# Editing an antibody against a HicA family toxin

The surface this antibody covers spans one side of a helix, neighboring strands with the turn between them, and a further loop. It belongs to a bacterial addiction module toxin of the HicA family.

Target sequence: MKAQKTRDVLKYLKGLGWVYLRDGQGSHELWGMPDESVKASIPTGHREVSPGVLRQIQNAGVELPREWR

Starting antibody Fv: VH: QVQLVQSGAEVKKPGASVKVSCKAFGYTFTDYRMHWVRQAPGQGLEWVGWINPDYDITNYAQKFQGRVTMTRDTSISTAYMELSRLRSDDTAVYYCARTSLRFKAIDIWGQGTMVTVSS VL: DIQMTQSPSSVSASVGDRVTIACRASESVKNFLNWYQQRPGKAPQLLIYAASKLQSGVPSRFSGSGSGTDFTLTINSLQPEDFATYYCQQHYSRERTFGGGTKLEIK

Predicted structure:
């Protein structure tokens, strides 16, 4: 899993129907489906999303692009 | 020298629309959310909504949903708030204000734009 | 939405006094609580973020405390420039809300 630009991560998640839900701690925001059935905390105040956070998004049930591996 | 400069005062009749502009100086416009907050004469602060100008994502207070539209033009570092179907209780100073994404606090405010709605 | 209740709505005090302003949330906002100062005729300015952290350039006589639902702004030795209106604001929920304000007036 390689770090990805925050713009690219959010663009991908928006394409799946994810929306901003609320603020998280520090630079994080909670994003997910409008009904919150699938959601994850994303460091949107950083230019890149770490491999650890990408794994958390994947563990929330999101199929990530193969090129992020 | 980070600065937000807003358009001038507006006088409108009930039922009209108003569009307020907010030009950003001295920072990367797309790195910060832009909030809009209003204050009626002699009253407290009221949050209207925010736009993330990088992704054109908006978040509006429920009270304004359906009447407010927030947009931006990243080529000129300018945010806009349009409020439609104006009524007299929309009379207020409208502030644009940016949020530090790291600390989630409004750290820079524009000078405010007075919008007066009267017949 | 989360209601923010400030008390008192106004306070009269003298230069050099210690003043405490309270802010209560209708449900927990954790530490997602900011304080702003607004001088008459001016835009608000940030004082405190994350409930207790001082914004750069703000004098150390200002302090913030609390978490969850109960928050306090304290001014330890009032100066003439501190006579203003103070607002708390939560950003825990999607819809941000401000307290009603506390006006600090000279006695």
């Amino acid at each position: 899993m390689k770090a990805q630009k925050t713009r690219d991560v959010l663009k991908y998640l928006k394409g799946l129907g994810w929306v901003y839900l609320r603020d998280g701690q520090g630079s994080h925001e909670l994003w997910g489906m409008p009904d919150e059935s699938v959601k994850a905390s994303i460091p949107t105040g950083h230019r890149e999303v770490s491999p650890g956070v990408l794994r958390q998004i994947q563990n929330a049930g999101v199929e990530l692009p193969r090129e992020w591996r | 020298q980070v600065q937000l400069v807003q358009s001038g005062a507006e006088v409108k009749k009930p039922g009209a629309s108003v569009k307020v502009s907010c030009k950003a100086f001295g920072y990367t416009f797309t790195d910060y959310r832009m909030h809009w907050v209003r204050q009626a004469p002699g009253q407290g602060l009221e949050w209207v909504g925010w736009i993330n100008p990088d992704y054109d994502i908006t978040n509006y207070a429920q009270k304004f949903q359906g009447r407010v539209t927030m947009t931006r033009d990243t080529s000129i570092s300018t945010a806009y708030m349009e409020l439609s179907r104006l009524r007299s209780d929309d009379t207020a100073v409208y502030y644009c204000a940016r949020t530090s994404l790291r600390f989630k606090a409004i750290d820079i405010w524009g000078q405010g734009t007075m919008v007066t709605v009267s017949s | 939405d989360i209601q923010m209740t400030q008390s008192p709505s106004s306070v009269s005090a003298s230069v050099g006094d210690r003043v405490t302003i309270a802010c209560r949330a209708s449900e927990s906002v954790k530490n997602f609580l900011n304080w702003y100062q607004q001088r008459p005729g001016k835009a608000p300015q940030l004082l405190i973020y994350a409930a207790s952290k001082l914004q750069s350039g703000v004098p150390s006589r200002f302090s913030g405390s609390g978490s969850g639902t109960d928050f306090t702004l304290t001014i330890n030795s009032l100066q003439p420039e501190d006579f203003a209106t103070y607002y708390c604001q939560q950003h825990y929920s999607r819809e941000r809300t401000f307290g009603g304000g506390t006006k600090l007036e000279i006695k």

Every structure and binding change here is a computer prediction, not a laboratory observation. Heavy and light chain residues carry the prefixes H: and L:, while target residues carry none. Numbering is sequential along each chain. Each step edits the parent sequence, the best design so far, and is compared with it.

## 1. H:R33→F

Problem: H:R33, in CDR-H1, forms salt bridges with the target's D23 and E29. Up, down, or flat: predicted binding after H:R33→F?

Solution: Far down, so the parent sequence stays. The modelled pose is too uncertain to assign new contacts. Phenylalanine probably leaves both carboxylates short of a partner.

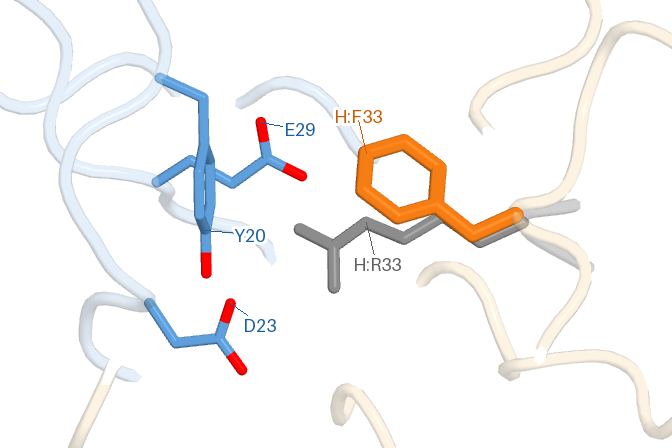
H:R33→F with the old side chain gray, the new one orange, and target residues Y20, D23 and E29 blue. Only one of the repeated predictions is pictured each time, with dashes for its possible hydrogen bonds; some don't hold up in repeat predictions, and the text doesn't count them.

## 2. H:K104→Y and L:F32→H

Problem: H:K104, in CDR-H3, rests against D23 and S27 and hydrogen-bonds to the backbone of G24, G26 and H28. L:F32, in CDR-L1, covers D23, G24 and Q25. Is predicted binding better after H:K104→Y and L:F32→H, or not?

Solution: It's worse, and both are dropped. Tyrosine adds contact with E29 but loses the G24 bond, while histidine only grazes the stretch that phenylalanine covers. Either loss could be responsible.

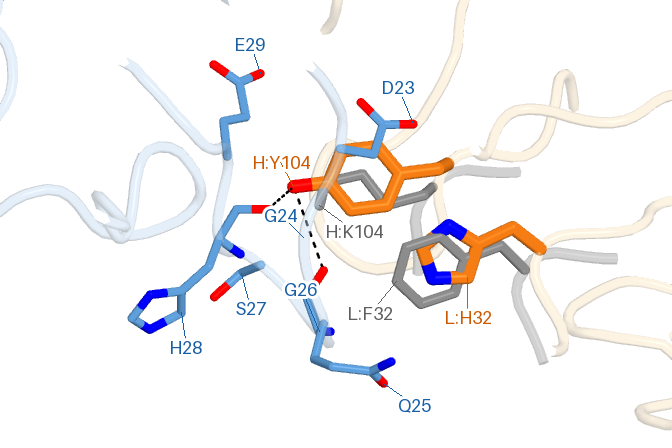
H:K104→Y and L:F32→H beside target residues D23 through E29.

## 3. H:D31→Y and H:K104→N

Problem: H:D31, in CDR-H1, forms a salt bridge with R47, and H:K104 holds the turn's backbone. Is predicted binding lost with H:D31→Y and H:K104→N?

Solution: Yes, it declines, and neither is kept. Tyrosine lies against R47 and hydrogen-bonds to it, asparagine bonds to D23 instead of the turn's backbone, and H:Y55 gains contact with T6. The new bonds seem not to repay the lost ones, though the edits cannot be judged separately here.

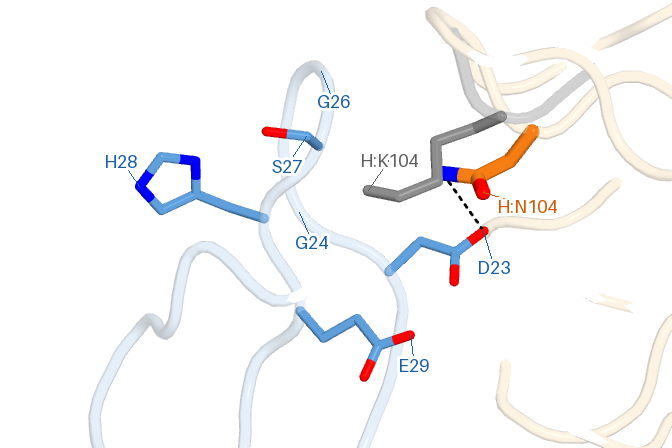
H:K104→N near target residues D23, G24, G26 and H28.

## 4. H:K104→L

Problem: H:K104 touches D23 and S27 besides making its backbone bonds. Up, down, or flat: predicted binding after H:K104→L?

Solution: Down, so lysine stays. Leucine retains only the D23 contact. Its side chain cannot donate hydrogen bonds, which suggests that hydrocarbon alone is not enough here.

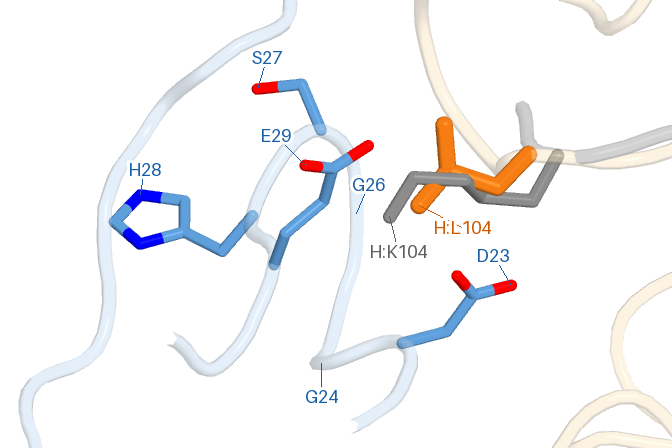
H:K104→L with target residues D23, G24, G26, S27 and H28.

## 5. H:F103→E

Problem: H:F103, in CDR-H3, has no lasting contact with the target. Is predicted binding better after H:F103→E, or not?

Solution: Better, yes, and the edit joins the parent sequence. Glutamate makes no lasting contact either. Elsewhere, H:Y55 picks up T6 and H:K104 lets go of S27. These shifts do not clearly explain the gain.

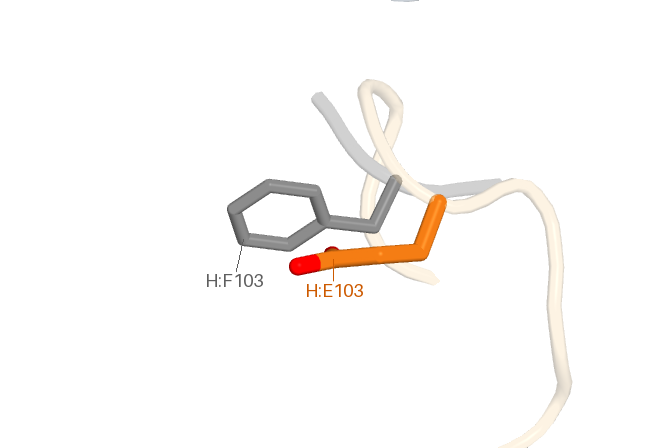
H:F103→E, with no target residue close enough to draw.

## 6. L:N31→L

Problem: L:N31, in CDR-L1, just brushes Q25. Is predicted binding lost with L:N31→L?

Solution: Yes, it declines, and the edit is discarded. Leucine finds no stable contact with the target. A small polar side chain may suit this edge of the interface better than a hydrophobic one.

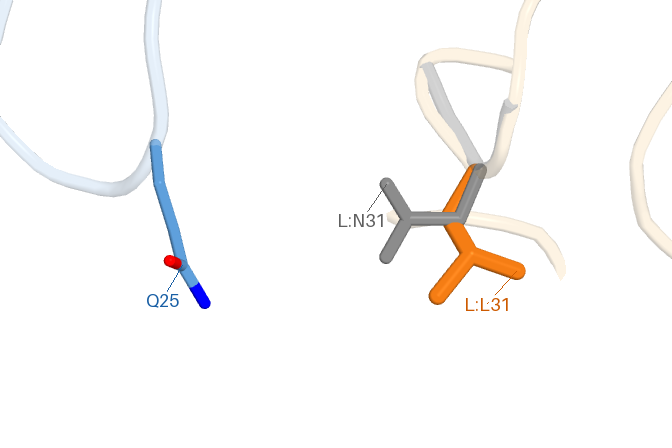
L:N31→L beside target residue Q25.

## 7. H:K104→N

Problem: H:K104 still leans on D23 and bonds to the backbone of G24, G26 and H28. Up, down, or flat: predicted binding after H:K104→N alone?

Solution: Far down, leaving the parent sequence unchanged. Asparagine keeps the D23 contact but, of the backbone bonds, only the one to G26. A short, neutral amide probably cannot gather the turn's carbonyls as lysine's charged tip does.

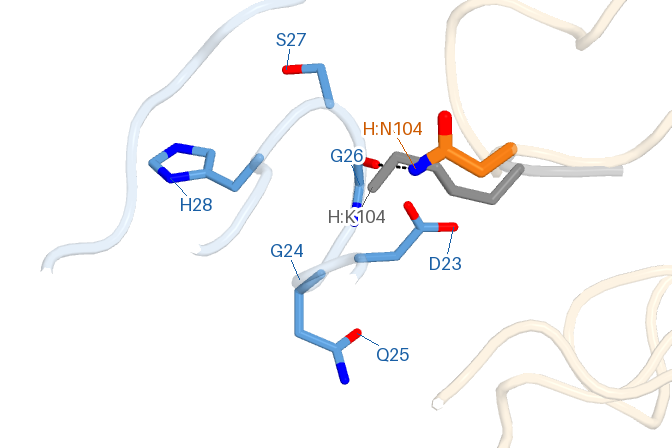
H:K104→N alongside target residues D23 through H28.

## 8. H:K104→S and L:S93→N

Problem: H:K104 grips the turn, while L:S93, in CDR-L3, grazes R22. Is predicted binding better after H:K104→S and L:S93→N, or not?

Solution: It's far worse, and both are dropped. The new serine hydrogen-bonds to D23 but loses lysine's backbone bonds, while L:N93 still only grazes R22. Removing lysine is the likelier cause, although this step does not isolate it.

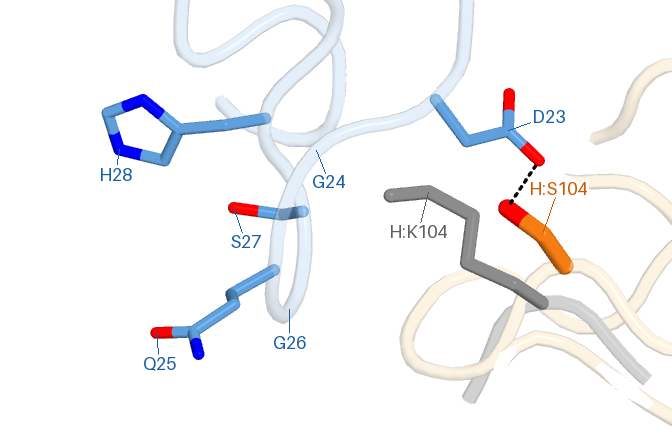
H:K104→S beside target residues D23 through H28.

## 9. L:N31→Y

Problem: L:N31 makes only faint contact with Q25. Is predicted binding lost with L:N31→Y?

Solution: Yes, it declines, so asparagine stays. Tyrosine, like leucine, makes no sustained target contact. Asparagine may help shape its own loop, since so faint a contact explains little.

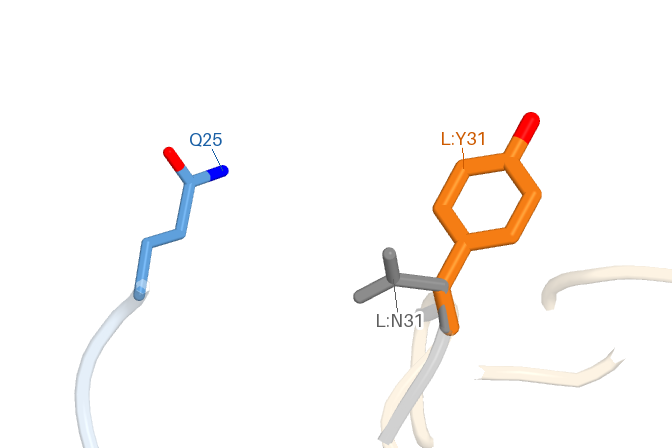
L:N31→Y near target residue Q25.

## 10. H:R33→Y

Problem: H:R33 pairs its positive charge with D23 and E29. Up, down, or flat: predicted binding after H:R33→Y?

Solution: Down, and arginine stays. Tyrosine sits against E29 and hydrogen-bonds to it, and H:K104 regains S27, but both salt bridges vanish. The hydroxyl offers a bond that phenylalanine cannot, yet apparently does not replace the charge.

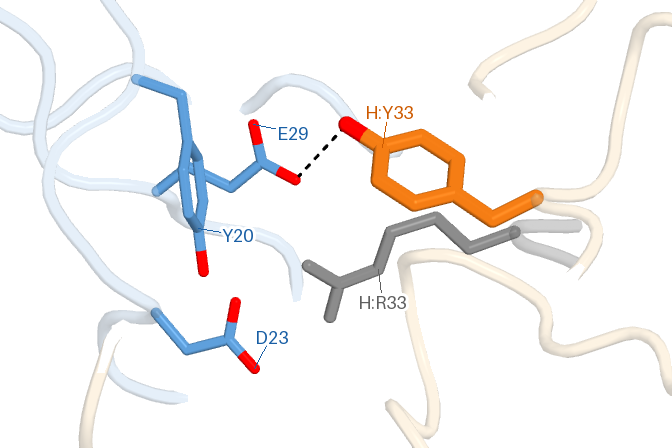
H:R33→Y with target residues Y20, D23 and E29.

## 11. H:D54→E

Problem: H:D54, in CDR-H2, forms salt bridges with R7 and R47 in the parent sequence. Is predicted binding better after H:D54→E, or not?

Solution: Better, yes, and the edit is carried forward. Glutamate keeps both bridges and adds a backbone hydrogen bond with R7. Its extra methylene plausibly lets the same charge settle more comfortably between the arginines.

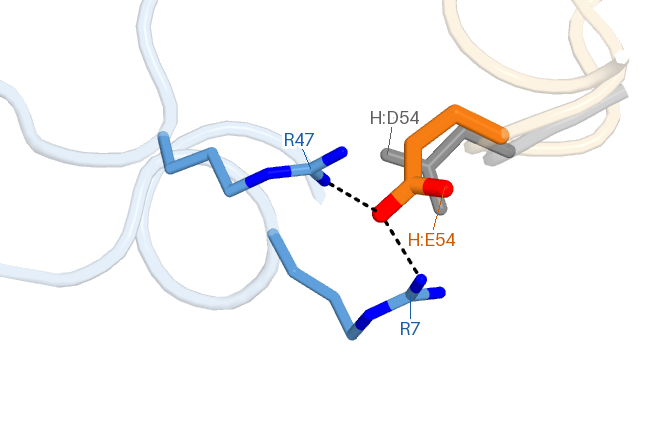
H:D54→E with target residues R7 and R47.

## 12. H:T99→S and H:I106→M

Problem: Neither H:T99 nor H:I106, both in CDR-H3, consistently touches the target. Is predicted binding lost with H:T99→S and H:I106→M?

Solution: No, it's gained, and both enter the parent sequence. Neither new residue has a lasting target contact to explain this. Replacing beta-branched side chains might help the loop settle, but neither edit can be credited alone.

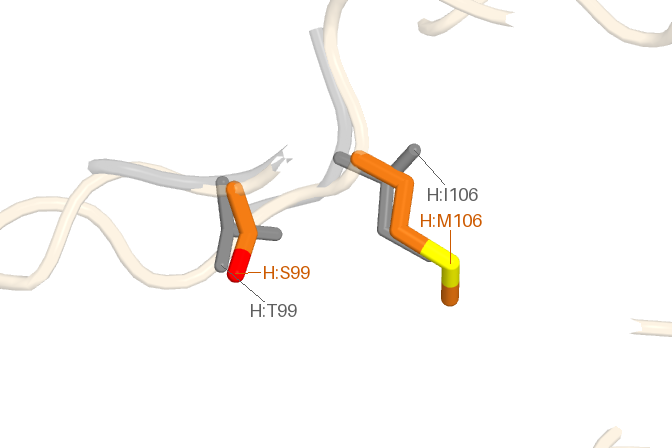
H:T99→S and H:I106→M, with no target residue near enough to show.

## 13. H:K104→T

Problem: Within the edited loop, H:K104 retains its D23 contact and backbone bonds. Up, down, or flat: predicted binding after H:K104→T?

Solution: Down, so lysine remains. Threonine scarcely reaches D23 and makes none of the backbone bonds. Like serine, it probably lacks the length and charge that the turn favors.

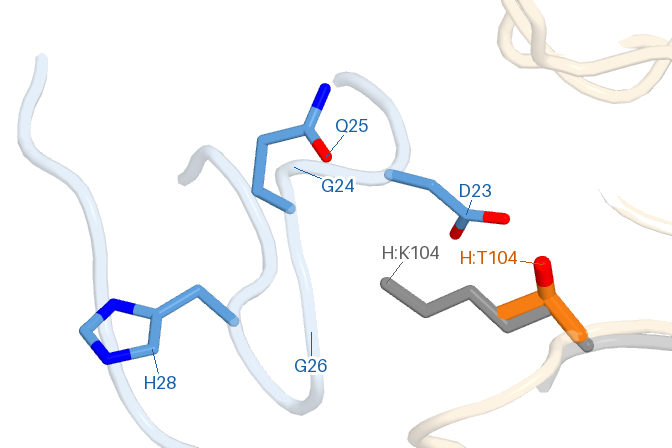
H:K104→T near target residues D23, G24, G26 and H28.

## 14. L:K30→M

Problem: L:K30, in CDR-L1, has no persistent target contact. Is predicted binding better after L:K30→M, or not?

Solution: Not better; about the same, and the parent sequence stands. Methionine merely skims Q25, suggesting that neither side chain contributes much at this outlying position.

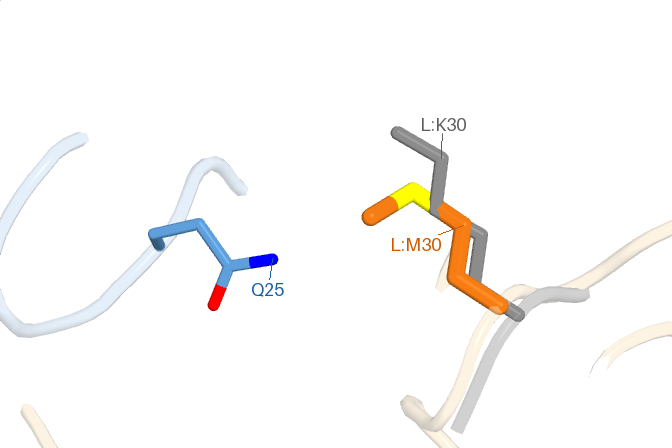
L:K30→M beside target residue Q25.

## 15. H:L101→F

Problem: H:L101, in CDR-H3, lies against G45. Is predicted binding lost with H:L101→F?

Solution: No, it's roughly preserved, though the edit is not adopted. Phenylalanine keeps G45 and also reaches S27. The site seems to have room for a larger hydrophobic group without rewarding it.

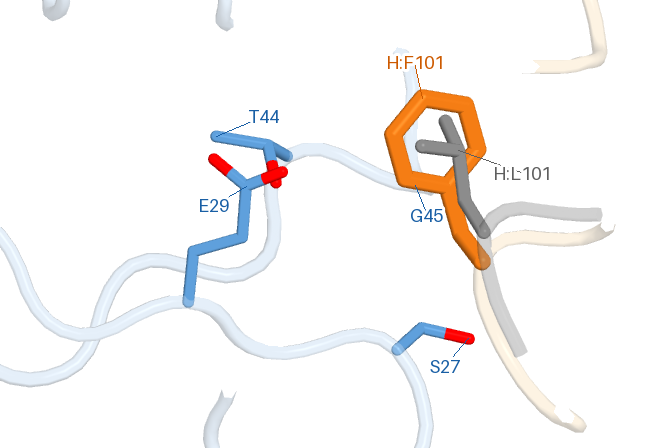
H:L101→F with target residues S27, E29, T44 and G45.

## 16. H:N59→L

Problem: H:N59, in CDR-H2, rests against Y20. Up, down, or flat: predicted binding after H:N59→L?

Solution: Down, and the edit is dropped. Leucine still touches Y20, but L:R94 trades its own packing against Y20 for hydrogen bonds to the backbone of Y20 and L21, and H:Y55 loses T6. This rearrangement may cost more than the new bonds return.

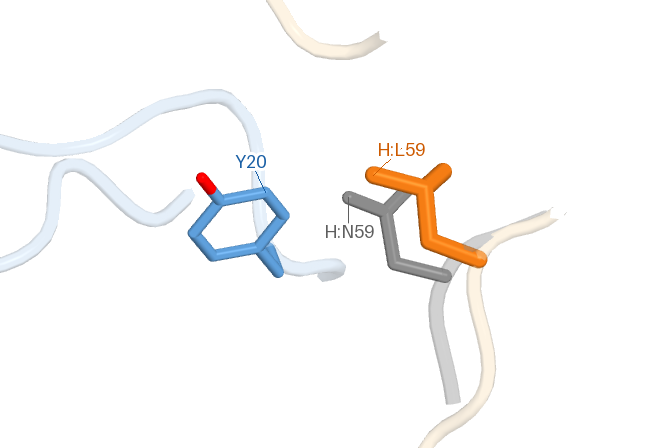
H:N59→L beside target residue Y20.

## What this target wants from a binder

The best design carries H:D54→E, H:T99→S, H:F103→E and H:I106→M. It is predicted to bind far better than the start, with a confidently modelled interface.

Final sequence: VH: QVQLVQSGAEVKKPGASVKVSCKAFGYTFTDYRMHWVRQAPGQGLEWVGWINPEYDITNYAQKFQGRVTMTRDTSISTAYMELSRLRSDDTAVYYCARSSLREKAMDIWGQGTMVTVSS VL: DIQMTQSPSSVSASVGDRVTIACRASESVKNFLNWYQQRPGKAPQLLIYAASKLQSGVPSRFSGSGSGTDFTLTINSLQPEDFATYYCQQHYSRERTFGGGTKLEIK

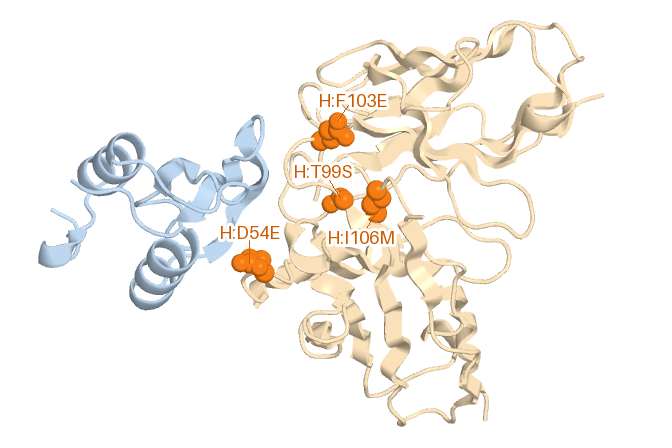
The whole final complex, with the target pale blue, the binder pale orange, and side chains that differ from the start as orange spheres.

The predictions favor positive side chains around the turn and its flanking acids: lysine at H:104 for the backbone of G24, G26 and H28, and arginine at H:33 for D23 and E29. Facing R7 and R47 they favor an acid at H:54, with glutamate ahead of aspartate. Against G45, leucine and phenylalanine serve about equally at H:101.

The modelled interface also has L:H91 and L:R96 bonding to D23, H:W50 against Y20, H:Y55 along the helix, and L:F32 over D23 to Q25, though no step tests these individually. Some predicted gains come from CDR-H3 positions without lasting target contacts, so such positions are worth exploring.

The predictions argue against neutral replacements for H:K104, aromatic ones for H:R33, and more hydrophobic side chains in place of L:N31 or H:N59, even when a replacement brings new hydrogen bonds.